# Minibinder design against a Paraburkholderia atlantica winged helix-turn-helix domain-containing protein

Target sequence: MKIGDLEVVRASRVVLRSGVPVKLSNRAYDLLELLIDANGALVSTKTILTKVWPTTIVEENNIQVHIYALRRMLGQHKHLIQTSFGRGYRLALSVAPDLKNATTHRPGKRSRESNLMGIRTGISP

Starting binder: SPEQDERARNFALRFFKVAREIATRIIRRLQRAGLSEEEVDEADQRLWDAFERRGDVLLEELQQ

Structure prediction before any mutation:
Amino acid sequence: MKIGDLEVVRASRVVLRSGVPVKLSNRAYDLLELLIDANGALVSTKTILTKVWPTTIVEENNIQVHIYALRRMLGQHKHLIQTSFGRGYRLALSVAPDLKNATTHRPGKRSRESNLMGIRTGISP
Amino acid sequence: SPEQDERARNFALRFFKVAREIATRIIRRLQRAGLSEEEVDEADQRLWDAFERRGDVLLEELQQ
């Protein structure tokens, strides 16, 4: 499955960029897969907490750490992860891009190395 | 050093946790001011992008 310039290989639980694995924590990968499985539908905060932390009690704010990691991995495609405030998150999968107007083209952070937060080290609350 | 790396990771976790709390309070005030769901979601995204940019700068400084 492709998302922007990334390929998700479910059988091996890896994300590839141009054939090269991208480092991603298990929590961030579980979150990504959950959003993919929803096929563009909203995934509630409760569902995310239950699925990604099934045996650990964590606060909703911990989701944002992993959303941050996924958005940094997506880079110029980070707009595909969308927040519905107070409800949850969705991955806007492109049959026709959910970028019907140019305002969703907000790539303001490309000049900065952005995988500090746990994509590489597996930071997991 | 390993100790400095751990401090940077702990800072990042705390920073984004607090940032989400602050952003939520701001966005709820906008909701009460009558913005549509689309306007609220766009404002939340723009605010979060600003927090991400600040967090990136601070993490880079901590690792110097």

All structures and binding outcomes here are computed predictions, not measurements.

## Around the target's F85 loop

The first mutant combined D41N, D44Y and R53A in the binder's second helix. D41 lay against the target's S84 and hydrogen-bonded to its F85 backbone, D44 grazed T83 and F85, and R53 had no stable contact. If tested, this mutant would be expected to beat the starting design, and all three substitutions were carried forward. The pose shifted, N41 kept the backbone bond, and Y44 packed against T83 and F85. The added aromatic surface may have helped, but no substitution was tried alone.

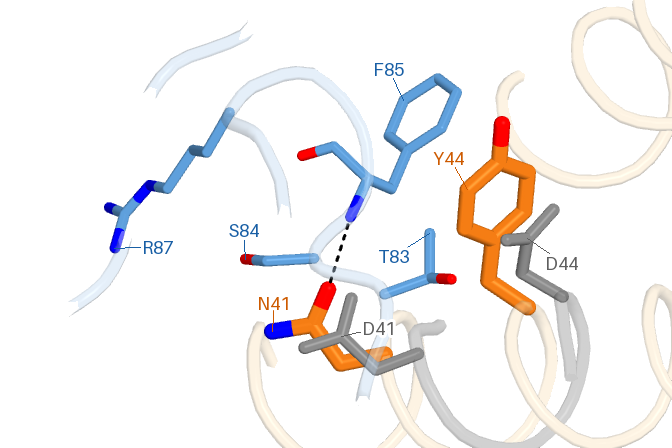
D41N and D44Y near target T83, S84, F85 and R87, with old side chains gray, new ones orange and target residues blue. In every panel, a dashed line is a polar contact in that particular model; a bond that most other predictions lack is treated as absent in the text.

## Along the target's N61–Y68 helix

F16H replaced a first-helix ring that rested on the target's Q64, V65 and Y68. In silico, affinity declined relative to the best design so far. H16 lost Y68, and in the shifted pose the binder's L13 left V65. Histidine was probably too small and polar to cover this patch.

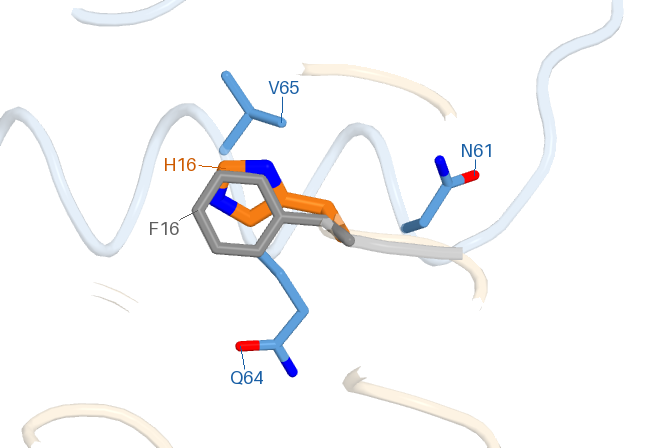
F16H near target N61, Q64 and V65, with the old binder overlaid on the new pose.

The next mutant carried A12G, K17E and E37D. The binder's A12 touched target V65, K17 paired with target E59 and lay against N61, and E37 paired with target R87. The combination was predicted to reduce affinity sharply, and no reliable pose emerged. K17E would turn attraction to E59 into repulsion, though the helix-loosening glycine or the shorter acid could also have contributed.

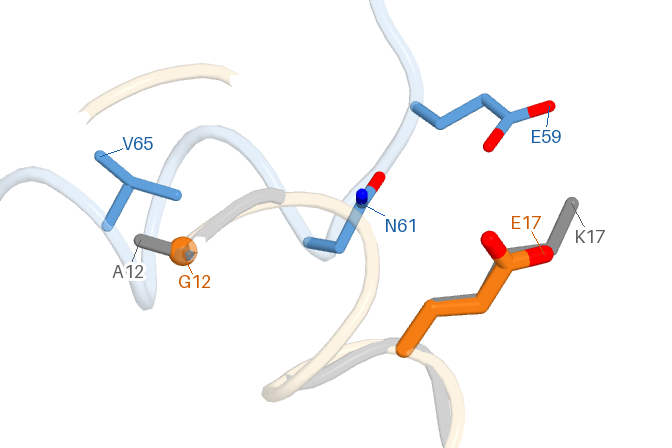
K17E and A12G near target E59, N61 and V65, overlaid on the earlier design's pose.

F16L put an aliphatic side chain in place of the ring against target Q64, V65 and Y68. Relative to the best design so far, it weakened the predicted interaction. L16 missed Q64, the pose moved, and the binder's A12 and L13 lost contacts. Since histidine and leucine each covered only part of the patch, it seemed to need a large hydrophobic ring.

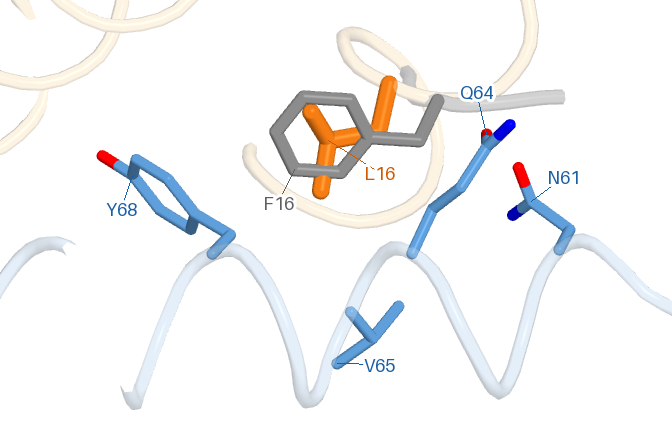
F16L beside target N61, Q64, V65 and Y68.

L13M changed a first-helix residue that packed against target N62 and V65 and made a backbone hydrogen bond with N61. This mutant would be expected to fall behind the best design so far. M13 kept the same contacts, so they did not explain the loss; methionine's greater flexibility may have carried a cost.

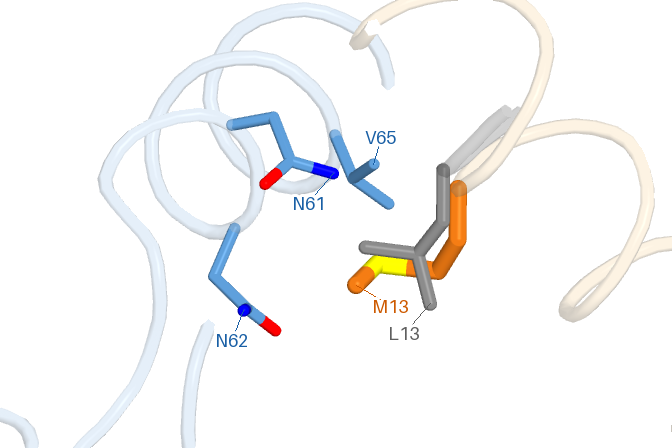
L13M beside target N61, N62 and V65.

## From the target's E60 to its F85 loop

R20T, N41V and E52A came together. The binder's R20 formed a salt bridge with target E60 and lay along Q64, N41 bonded to the target's F85 backbone, and E52 touched target Y68 and paired with R71. Computed affinity fell steeply, and the binder could not be placed with confidence. Removing polar anchors across the interface was the likely cause, though their shares could not be separated.

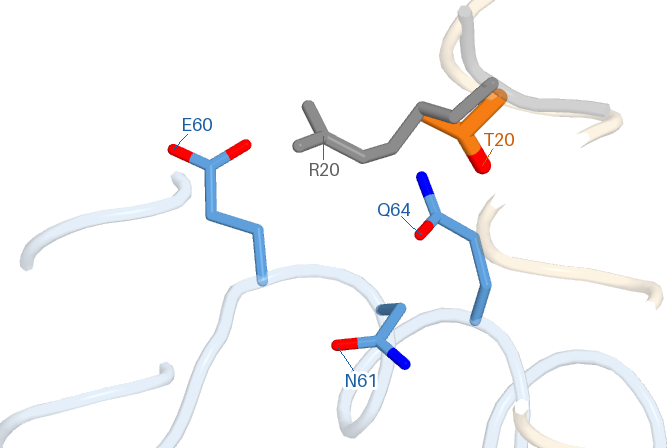
R20T near target E60, N61 and Q64, overlaid on the earlier design's pose.

I27T altered a first-helix residue resting on target F85. It was predicted to enhance affinity and was carried forward in the new best design. T27 still touched F85, while the binder's R28 regained contact with that ring and N41 with target S84. The smaller side chain may have let both helices settle closer around the loop.

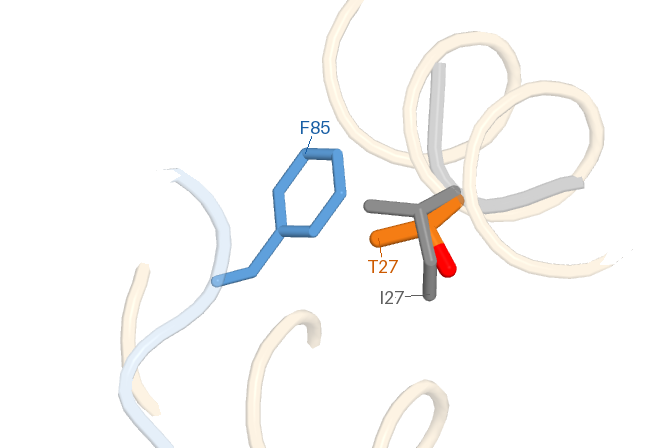
I27T beside target F85, with the old binder overlaid on the new pose.

F16I, T27K and E37R changed the binder residues facing the target's Q64/V65/Y68 patch, F85 and R87, respectively. Together they made the predicted interaction far weaker than in the best design so far, with no dependable pose. E37R would set two arginines against each other and F16I removed the ring, but neither these nor the long lysine could be singled out.

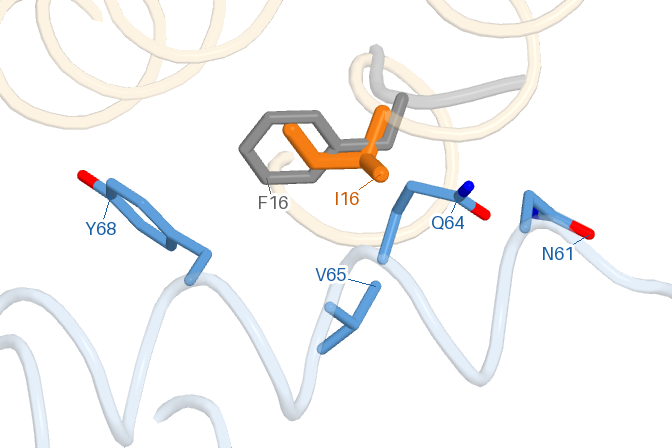
F16I near target N61, Q64, V65 and Y68, overlaid on the earlier design's pose.

## Around the target's R71

Q45D shortened and charged a second-helix residue that hydrogen-bonded to target R71 and T83. In a test, it would be expected to trail the best design so far by a wide margin. D45 kept only the T83 bond, while the binder's D49 gained a salt bridge with target K78. The contacts hardly explained so large a loss; a charge may be costly to bury here.

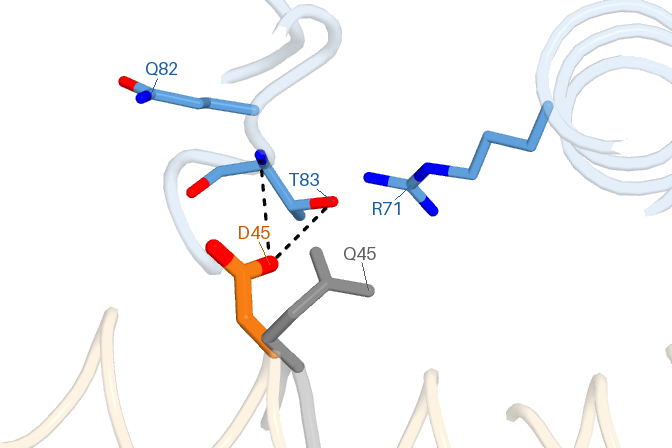
Q45D beside target R71, Q82 and T83.

E52Y replaced the second-helix glutamate that touched target Y68 and paired with R71. In silico, affinity was on par with the best design so far, and the substitution was not kept. In a shifted pose, Y52 packed against target I67, Y68 and R71, and the binder's D49 paired with R71. These gains plausibly offset the lost salt bridge.

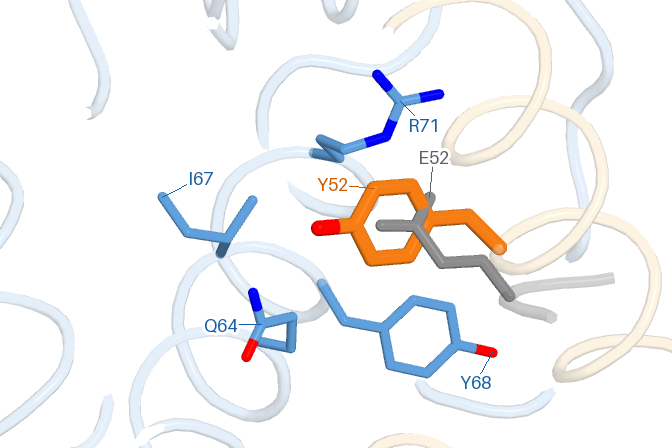
E52Y beside target Q64, I67, Y68 and R71.

## At the target's E60 and Q64

R20T, now alone, removed the binder arginine that paired with target E60 and lay along Q64. It was predicted to be strongly affinity-reducing. T20 only brushed Q64, the pose moved, and the binder's A12, L13 and F16 each lost a contact. Arginine's reach and charge apparently steadied the first helix, and its removal could have sufficed to spoil the earlier triple mutant containing R20T.

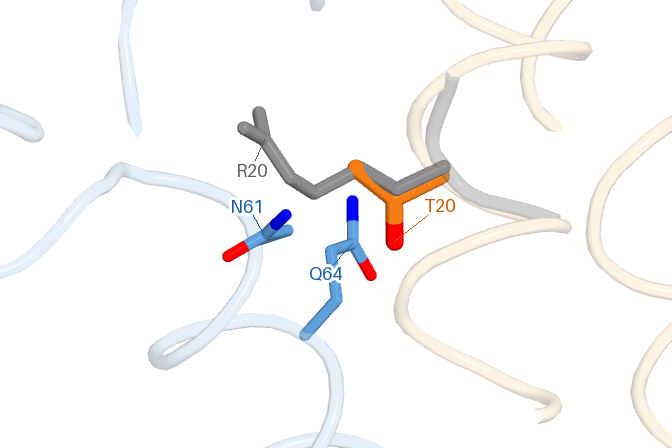
R20T near target N61 and Q64, with the old binder overlaid on the new pose.

## Around the target's Y68 and I123

E52D shortened the binder acid that touched target Y68 and paired with R71. Relative to the best design so far, the predicted interaction became much weaker. D52 still touched Y68 but lost the salt bridge, and the pose shifted. Aspartate probably could not reach R71 and, unlike tyrosine, offered no extra packing in exchange.

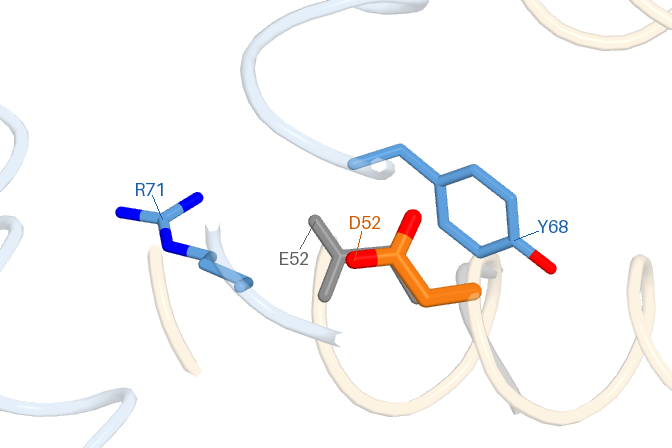
E52D beside target Y68 and R71.

Y44F, E52D and L59M were combined in the second helix. Y44 rested on target T83 and F85, E52 met target Y68 and R71, and L59 touched target Y68, I119 and I123. This mutant would be expected to finish far behind the best design so far, and it gave no trustworthy pose. E52D alone had caused a large loss, so little could be learned about the other two.

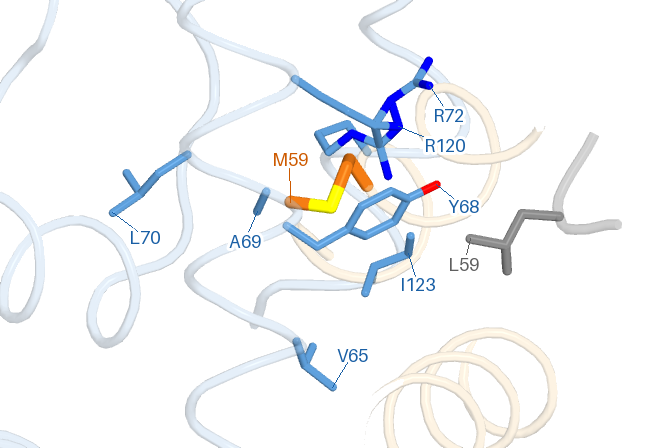
L59M near target V65, Y68, R72 and I123, overlaid on the earlier design's pose.

A8G removed a first-helix methyl group that only skimmed target G122 and I123. Computed affinity was about level with the best design so far, which remained unchanged. G8 made no lasting contact, suggesting that this peripheral position contributed little.

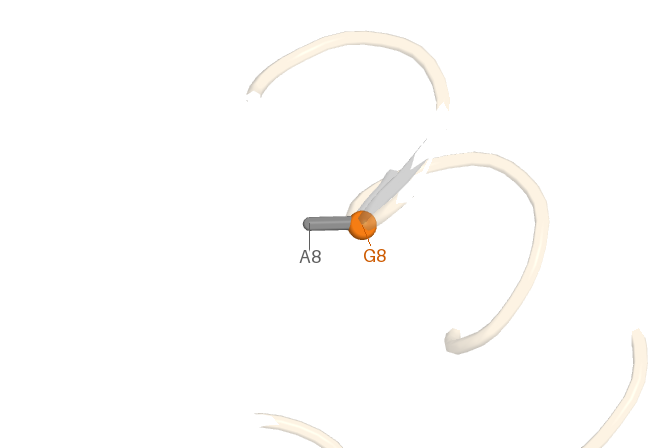
A8G, with the old binder overlaid on the new pose and no target residue close enough to draw.

E52R reversed the charge of the binder residue lying against target Y68 and paired with R71. It was predicted to cut affinity severely, and no credible pose was found. Repulsion from the target's R71 and nearby K78 was the likely reason.

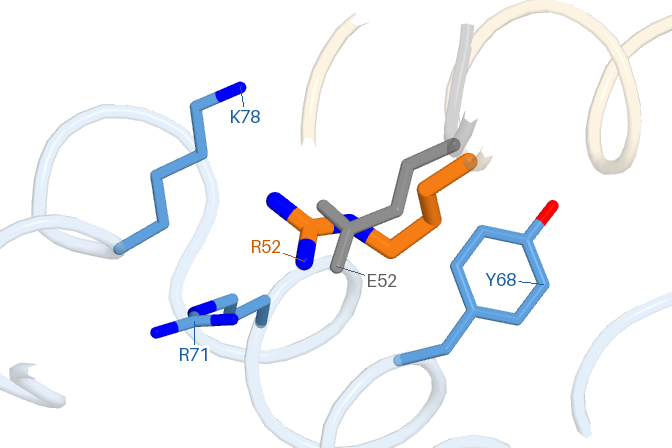
E52R near target Y68, R71 and K78, overlaid on the earlier design's pose.

D56E lengthened a second-helix acid that packed against target Y68 and R72, hydrogen-bonding to the former and pairing with the latter. It made the modelled interaction weaker than in the best design so far. E56 kept a hydrogen bond and the salt bridge but lost the packing, and the binder's L59 left Y68. The extra methylene probably loosened a close fit.

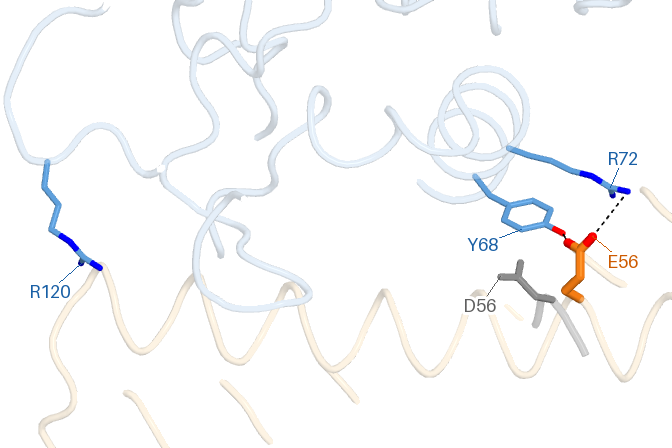
D56E beside target Y68, R72 and R120.

D56I put a branched hydrophobic side chain in place of the same aspartate between target Y68 and R72. If tested, it would be expected to land well behind the best design so far. No reliable pose emerged. Isoleucine could supply neither the side-chain hydrogen bond nor the salt bridge, which may explain why it fared worse than glutamate.

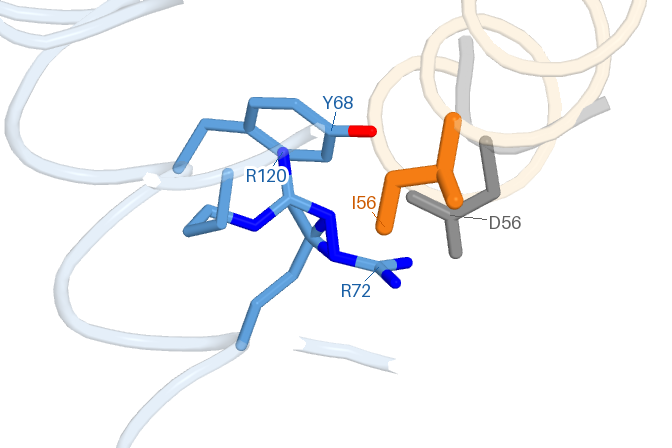
D56I near target Y68, R72 and R120, overlaid on the earlier design's pose.

G55L added a side chain where the binder's second helix had only grazed target Y68. In silico, affinity improved greatly over the best design so far, and the substitution was kept. L55 packed against Y68, the binder's L13 and R20 gained contact with target N61, and Y44 reached target S84, although A12 and Q45 lost contacts. Leucine probably filled a gap beside the ring, and may also have stabilized the helix.

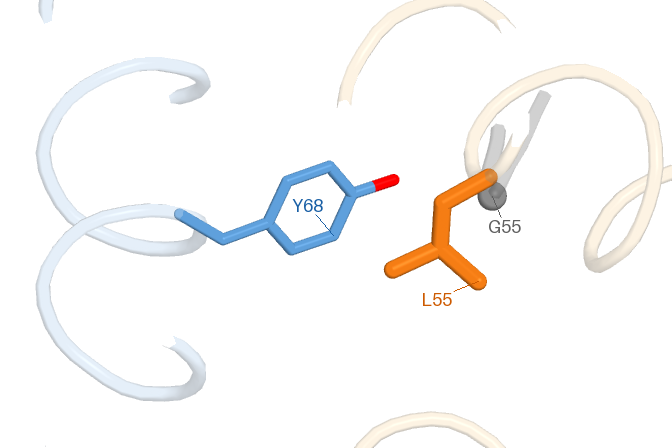
G55L beside target Y68.

## The design and the target's preferences

The best design overall carried I27T, D41N, D44Y, R53A and G55L. It was predicted to bind far better than the starting design, with a confidently modelled interface.

Final binder: SPEQDERARNFALRFFKVAREIATRITRRLQRAGLSEEEVNEAYQRLWDAFEARLDVLLEELQQ

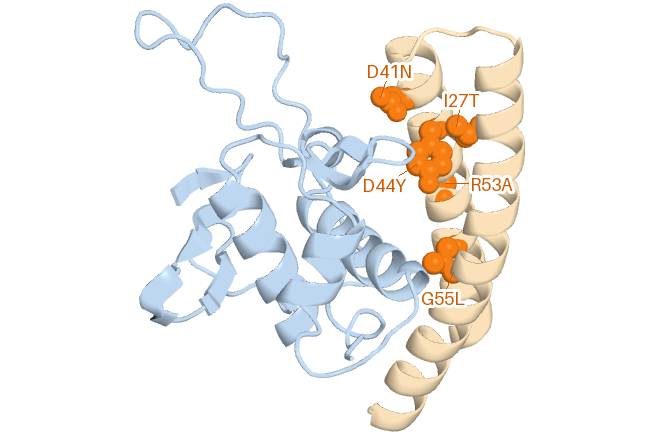
The whole final complex, with the target pale blue, the binder pale orange and side chains that differ from the start as orange spheres.

The predictions favored hydrophobic cover over the target's V65 and Y68, from the binder's L13, F16 and L55. At the target's F85 loop, they favored a small threonine at binder position 27. N41 and Y44 also sat well there, although their benefit was seen only jointly with R53A.

Around these patches, the predictions favored polar side chains of matching length: binder R20 for target E60, D56 for target Y68 and R72, and a neutral Q45 beside target T83. Binder position 52 needed to reach target R71, either with glutamate's charge or with tyrosine's packing. The binder's K17 and E37 complemented target E59 and R87, but were changed only in combinations.

The predictions argued against losing the ring at binder position 16, using methionine at 13, shortening R20 or E52, placing aspartate at 45, lengthening or uncharging D56, and pointing a positive charge at the target's R71.